Q: What surface of the target does this nanobody cover?

The target is a DUF3145 domain-containing protein: MQRLVTPSAQLSVRGLLTIHSAPSALRRHIDWAIQNIVGADAALNWLPQPMLVGTFKAKCQFNGRQGFGAEIASTLRSWHYLNFEVQEAHENGGELFRFTPELGLHRAVTDLSGGVLLSEFVINKVMQKAFDEDSMREGFALAMGTAWDSQLEKFRGAGMAETARLHAI

The starting nanobody is: EVQLVESGGGLVQPGRSLTLSCAASGFDFDDYIMGWYRQAPGKQRELVAAISFLKENYADSVKGRFTISRDNAKNSIYLQMNSLRPEDTALYYCARRPFGGSVSDAVWGQGTQVTVSS

This is the structural model for those sequences.
């Protein structure tokens, strides 16, 4: 018998899955995969993605134990055609996962305000690989996930819909 | 086009309350972190409160006194400021930033002045 009261020590995690684009054929498979991870009551409300005709977008909130975001990202990355983000918020910060077909999966730890944190190890690795200022800037942009943000921005929010209504280009 | 318009600032006495509003357009709130920042004369702009679909976050100096909220139907965020102190005097900015981004990635409003004085 499942109790309705969440265990206090483990359940301080809230999360959001945003699928920006998925091929039509994958929608049901994604539904089942998400339900298997976060619970049978999880629902994705699929809508057409106008920025990539023939694909679909959806969002799904989830709550539960820490690590659901990582499980979602790990499962979804096997579908190479997706564009998606997963955010997970904890008491002490969070995790952010971003995926595009070109760049693959990026994972970051975030602070309480949602900004990316870079470990000393990551910083040192970028500096060791850099051979000039431009390569150093590129290395940090990749480490912070800026390249993913650049590819995902066209899908985010009402930008496409707002552009179509107000600034039709 | 992305626009953020703050309102609700003014002159108030210490201990009083104000509510700031930020009306936003041109983007979906669920895709971004929204926030209130403030800048007092001669100081750097500092975070006051942030809100996303997932979580609220507050600067230590305002915890328990200020509350950030959002209303997706009105495409707006609010800052309820209670128990105002003279040190809360500043220009208050609404900002939008991507998840994982910083203030350098933010889109800013014009700001609304809050002055707390006897």
């Amino acid at each position: 018998m499942q109790r309705l009261v969440t265990p206090s020590a483990q359940l301080s995690v809230r999360g959001l899955l945003t699928i920006h684009s998925a091929p039509s054929a994958l929608r049901r498979h994604i539904d089942w995969a998400i339900q298997n991870i976060v619970g049978a009551d999880a629902a994705l409300n699929w809508l057409p993605q106008p920025m990539l005709v023939g694909t679909f977008k959806a969002k799904c909130q989830f709550n539960g134990r820490q690590g659901f975001g990582a499980e979602i990202a790990s499962t979804l990355r096997s579908w190479h055609y997706l564009n998606f983000e997963v955010q997970e918020a904890h008491e002490n910060g969070g995790e952010l996962f971003r995926f595009t077909p070109e760049l693959g999966l990026h994972r970051a730890v975030t602070d309480l305000s949602g900004g990316v944190l870079l470990s000393e190890f990551v910083i040192n690795k970028v500096m060791q690989k850099a051979f000039d200022e431009d390569s150093m800037r590129e290395g940090f942009a990749l480490a912070m996930g800026t390249a993913w943000d650049s590819q995902l921005e066209k899908f985010r929010g009402a930008g496409m819909a707002e552009t179509a209504r107000l600034h039709a280009i | 086009e992305v626009q953020l318009v703050e309102s609700g600032g003014g002159l108030v006495q210490p201990g009083r309350s104000l509510t700031l509003s930020c009306a936003a357009s041109g983007f979906d709130f669920d895709d971004y972190i929204m926030g209130w920042y403030r800048q007092a004369p001669g100081k750097q702009r500092e975070l006051v409160a942030a809100i996303s679909f997932l979580k609220e976050n507050y600067a230590d100096s305002v915890k328990g006194r200020f509350t950030i909220s959002r209303d997706n139907a009105k495409n707006s965020i609010y800052l309820q400021m209670n128990s105002l102190r003279p040190e809360d005097t500043a220009l208050y900015y609404c900002a939008r930033r991507p998840f994982g981004g910083s203030v350098s990635d933010a889109v800013w409003g014009q700001g609304t002045q809050v002055t707390v004085s006897s």

A: It covers a face of beta strands, neighbouring loops and part of a helix. All structures and outcomes here are computed, with binding assessed from modelled complexes rather than measured. Numbering runs sequentially along each chain, not by an antibody scheme. Each variant is compared with the parent, the best design so far.

Q: What does R97S do?

A: Arg97, in the binder's CDR3 loop, hydrogen-bonds to the backbone and side chain of target Ser113. The mutation is predicted to be deleterious. No reliable binding arrangement emerges, perhaps because serine cannot reach that target loop.

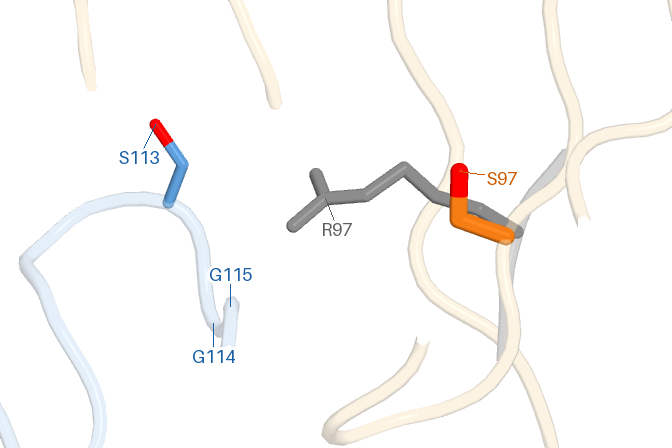
R97S near target Ser113 and Gly114, with the old side chain gray, the new one orange and target residues blue. Dashes in these pictures mark polar contacts in a single prediction; the text goes by what most predictions agree on, which may be fewer bonds.

Q: And D31Q, in CDR1?

A: Binder Asp31 forms a salt bridge with target Lys59 and rests against target Arg156. Glutamine is predicted to be beneficial, and this variant becomes the parent. It hydrogen-bonds to target Thr18, while binder Asp30 takes up the Lys59 bridge and binder Asp28 gains a backbone bond to Arg156. The gain may come from adding bonds without sacrificing charge pairing.

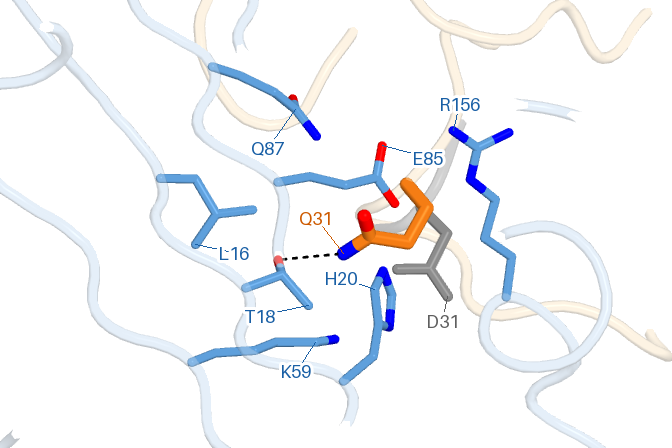
D31Q near target Thr18, Lys59 and Arg156.

Q: What about Y32G with I33P?

A: In CDR1, Tyr32 hydrogen-bonds to target Glu153 and leans on target Arg156, while Ile33 touches target Gly114. The pair is predicted to be strongly deleterious. The binder has no dependable placement, possibly because glycine and proline disturb the loop's shape.

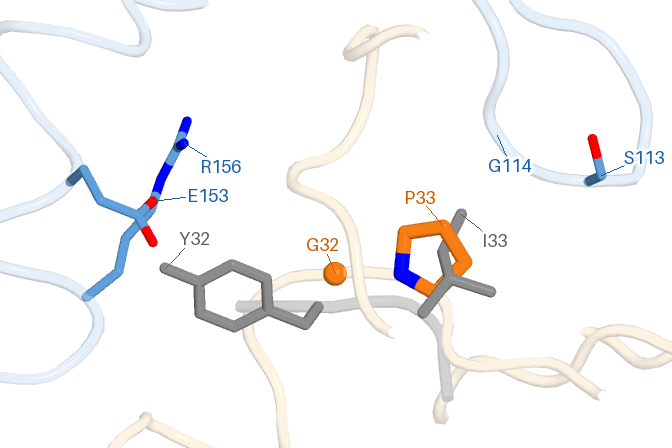
Y32G and I33P near target Gly114, Glu153 and Arg156.

Q: How do L54V and N57H fare together?

A: In CDR2, Leu54 lies against target Arg14, Gly15 and Gln87 through Ala89, its backbone bonding to Arg14. Binder Asn57 grazes target Ser113. Predicted to be beneficial, both mutations carry forward. Valine loses the bond but keeps most packing, and histidine settles against target Leu112 and Ser113. Fuller coverage of that loop may help, though neither mutation is isolated.

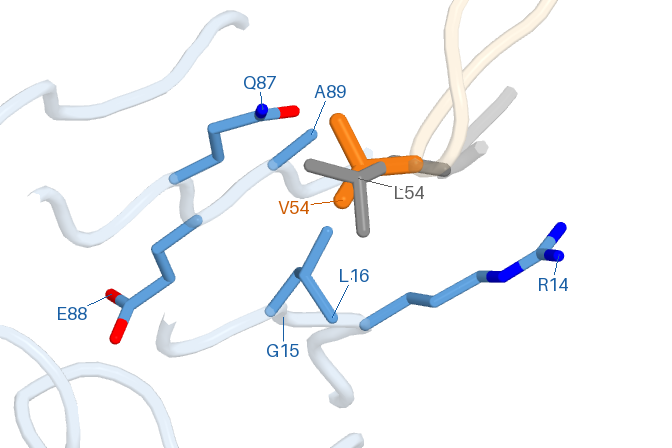
L54V near target Arg14, Gln87 and Ala89.

Q: What happens with I33L?

A: Binder Ile33 sits against target Gly114. Leucine is predicted to be deleterious. It only brushes target Ser113, and binder Arg97 loses a bond to that serine. Isoleucine's branching probably fits this spot better.

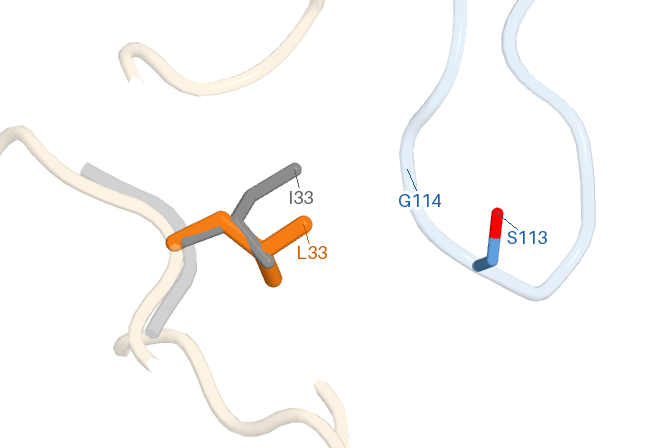
I33L near target Ser113 and Gly114.

Q: And D28E with D30T?

A: Both CDR1 aspartates form salt bridges with target Lys59, and their backbones bond to target Arg156 and Gln87, respectively. The predicted effect is deleterious. Glu28 preserves its position's contacts, but Thr30 offers only a hydrogen bond to Lys59, and binder Arg96 loses its bridge to target Glu153. Removing a negative charge beside the lysine may contribute.

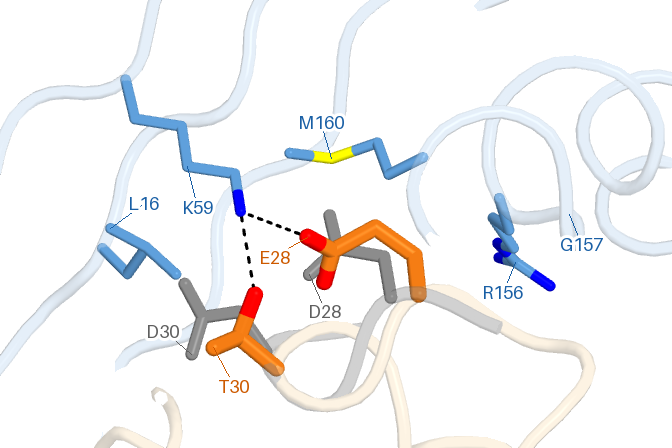
D28E and D30T near target Lys59 and Arg156.

Q: What does K55Y change?

A: Lys55, in CDR2, touches target Ala89 and Leu112 and bonds to the backbone of target His90. This variant is predicted to be deleterious. Tyrosine keeps the packing but bonds to target Gly114 instead, while binder Phe99 loses contact with that glycine. The ring may crowd CDR3.

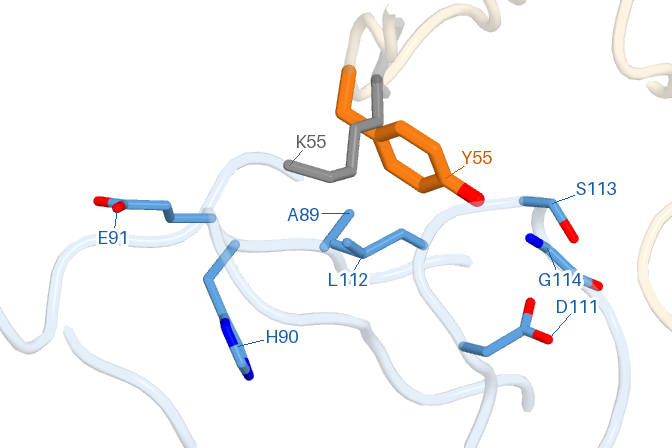
K55Y near target His90, Leu112 and Gly114.

Q: How about G100R?

A: Gly100, in CDR3, makes backbone-to-backbone hydrogen bonds with target Gly114 and Val116. Arginine is predicted to be strongly deleterious. It gains a salt bridge with target Asp149, but the backbone bonds disappear, suggesting that a bulky side chain prevents close pairing.

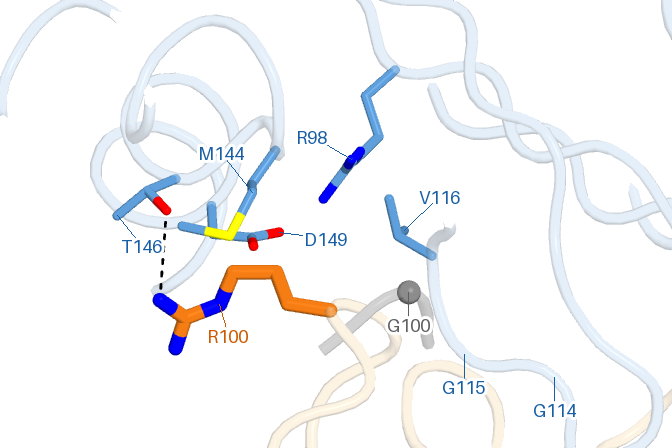
G100R near target Gly114, Val116 and Asp149.

Q: What comes of D30K with Q31Y?

A: Binder Asp30 pairs with target Lys59, and binder Gln31 contacts target Thr18, His20 and Arg156. A strongly deleterious effect is predicted, with no convincing bound arrangement. Repulsion between lysines, tyrosine's bulk or both could be responsible.

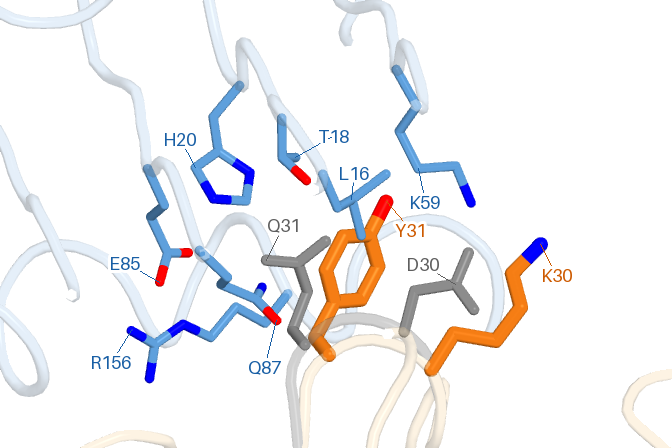
D30K and Q31Y near target Thr18, His20 and Lys59.

Q: And I33E?

A: The parent's Ile33 covers target Gly114. Glutamate is predicted to be strongly deleterious. It makes only glancing contact, and binder Arg97 loses a bond to target Ser113. A charge probably suits this uncharged stretch poorly.

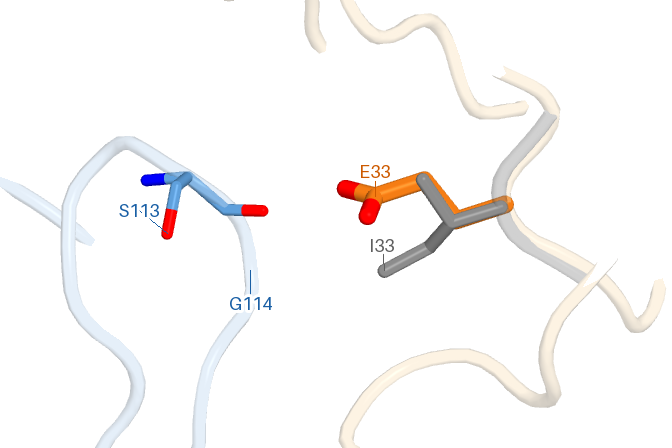
I33E near target Ser113 and Gly114.

Q: What about D30Q with V54Y?

A: Binder Asp30 bridges to target Lys59, while binder Val54 nestles against target Arg14, Gly15, Gln87 and Ala89. Together the mutations are predicted to be strongly deleterious. Glutamine reduces the bridge to a hydrogen bond, and tyrosine loses the Gly15 contact. Lost charge and excess bulk are both plausible causes.

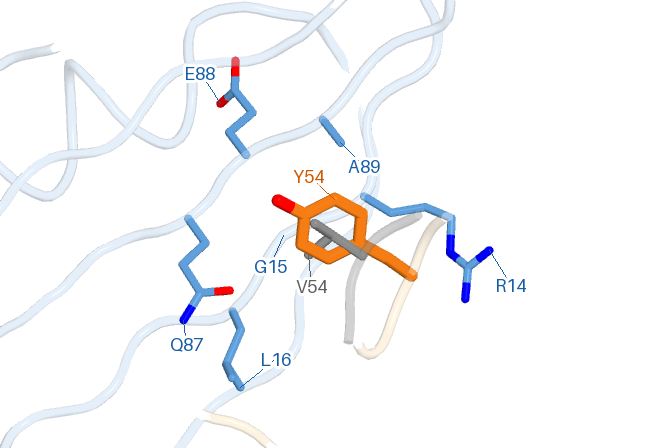
V54Y near target Arg14, Gly15 and Ala89.

Q: How does G100Y fare?

A: Binder Gly100 pairs with the backbone of target Gly114 and Val116. The prediction is strongly deleterious. Tyrosine lies against target Val116, Thr146 and Asp149 but forfeits the pairing. A new backbone bond from binder Phe99 to Val116 apparently cannot compensate.

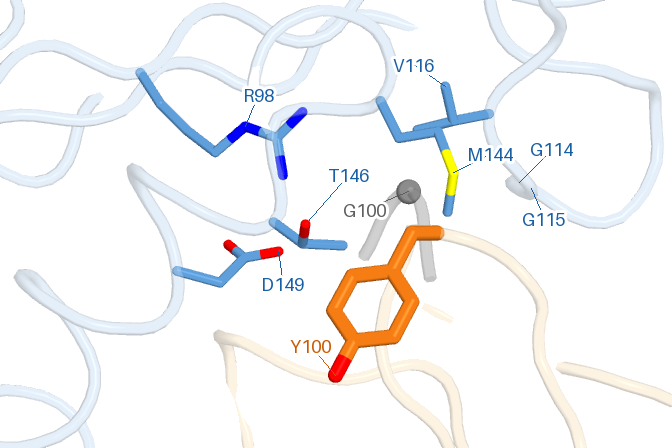
G100Y near target Val116, Thr146 and Asp149.

Q: And Y32F with R97N?

A: Binder Tyr32 hydrogen-bonds to target Glu153, and binder Arg97 to target Ser113. This combination is predicted to be strongly deleterious. No trustworthy complex emerges. Given R97S, shortening the arginine is a reasonable suspect, but this variant cannot separate the mutations.

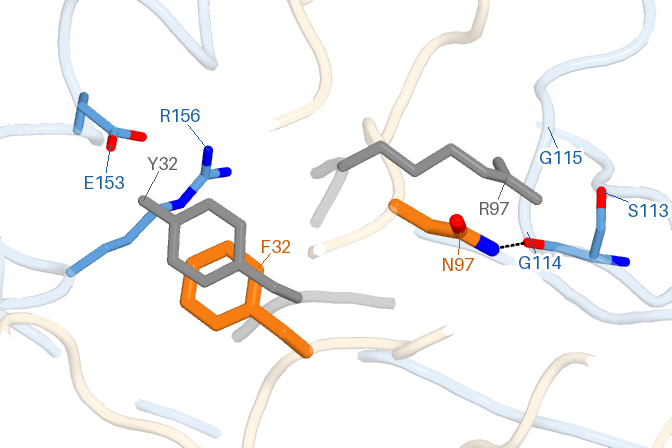
Y32F and R97N near target Ser113, Glu153 and Arg156.

Q: What do F53N and V54L do?

A: In CDR2, Phe53 rests on target Leu16 and Gln61, and Val54 on the patch around target Gly15. The variant is predicted to be neutral, so the parent stays. Both new residues bond through their backbones to target Arg14, perhaps offsetting the lost aromatic packing.

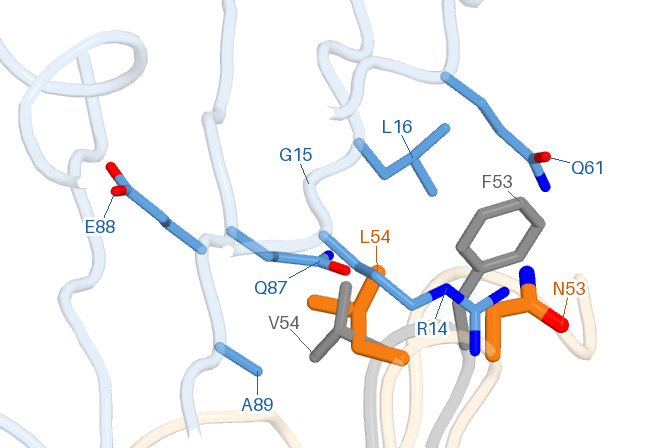
F53N and V54L near target Arg14, Leu16 and Gln61.

Q: What about I33R?

A: Binder Ile33 meets target Gly114. Arginine is predicted to be deleterious. It keeps that contact, but binder Arg97 stops bonding to target Ser113, possibly displaced by another long, positive side chain.

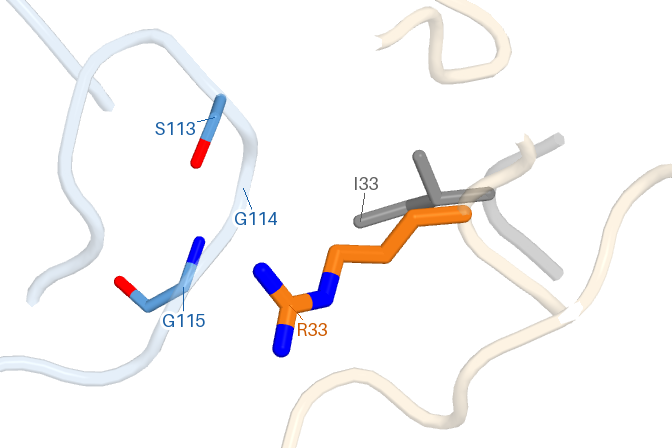
I33R near target Ser113, Gly114 and Gly115.

Q: And R96H with F99Y?

A: In CDR3, Arg96 forms a salt bridge with target Glu153, and Phe99 touches target Gln87, Leu96 and Gly114. The predicted result is neutral, and neither mutation is kept. Tyrosine preserves the packing while histidine finds no lasting partner, suggesting that the bridge is dispensable here.

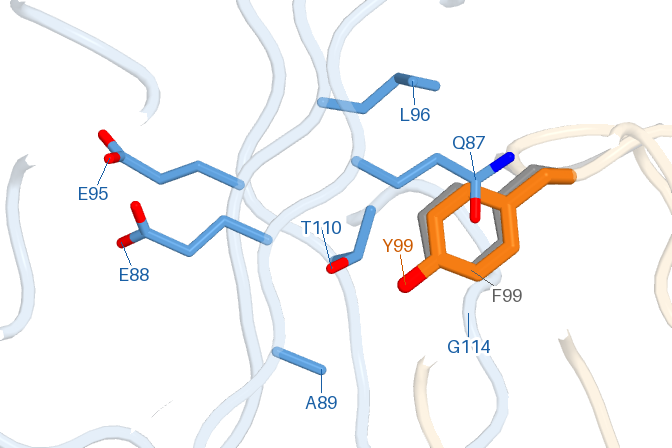
F99Y near target Gln87, Leu96 and Gly114.

Q: What happens with Y32F and F53T?

A: Binder Tyr32 contacts target Glu153 and Arg156, and binder Phe53 contacts target Leu16 and Gln61. The pair is predicted to be beneficial and joins the parent. Phe32 loses the Glu153 bond but stays against Arg156. Thr53 retains the packing and adds a backbone bond to target Arg14. That may outweigh losses elsewhere, including one bond from binder Arg97, though neither mutation can take sole credit.

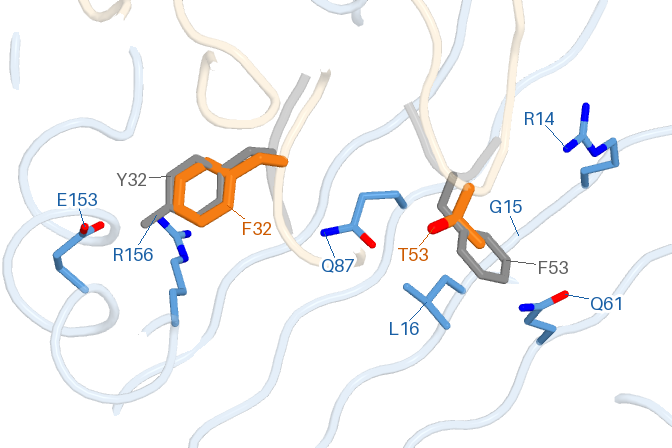
Y32F and F53T near target Arg14, Leu16 and Arg156.

Q: Which design is best overall?

A: The one carrying D31Q, Y32F, F53T, L54V and N57H. Together these are predicted to be strongly beneficial relative to the start, with a confidently modelled interface.

Its sequence is: EVQLVESGGGLVQPGRSLTLSCAASGFDFDQFIMGWYRQAPGKQRELVAAISTVKEHYADSVKGRFTISRDNAKNSIYLQMNSLRPEDTALYYCARRPFGGSVSDAVWGQGTQVTVSS

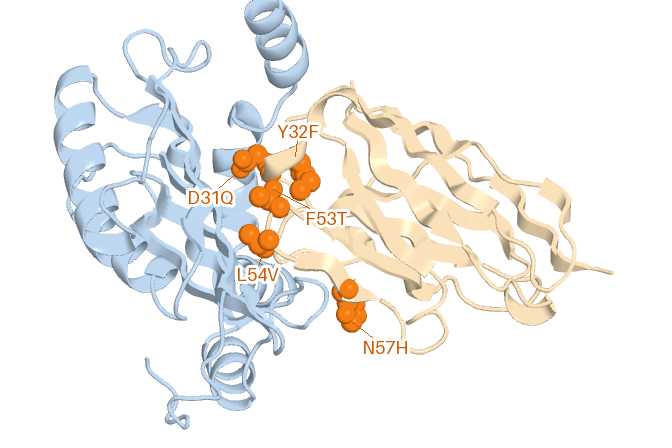
The final complex, with the target pale blue, the binder pale orange and side chains that differ from the start as orange spheres.

Q: What does this target want from a binder?

A: In CDR1, the predictions favor aspartates at 28 and 30 beside target Lys59, glutamine at 31 for target Thr18, an aromatic ring at 32 against target Arg156, and isoleucine at 33 over target Gly114.

In CDR2, they favor compact threonine and valine at 53 and 54 on the strands, glutamate at 56 pairing with target Arg14, and lysine at 55 and histidine at 57 beside target Leu112.

In CDR3, they favor arginine at 97 reaching target Ser113, an aromatic ring at 99, and glycine at 100 for backbone pairing.

They disfavor bulk at binder position 100, shorter side chains at 97, leucine or charge at 33, and tyrosine at 55. Removing the acid at 30 also looks costly, although that evidence comes only from paired mutations.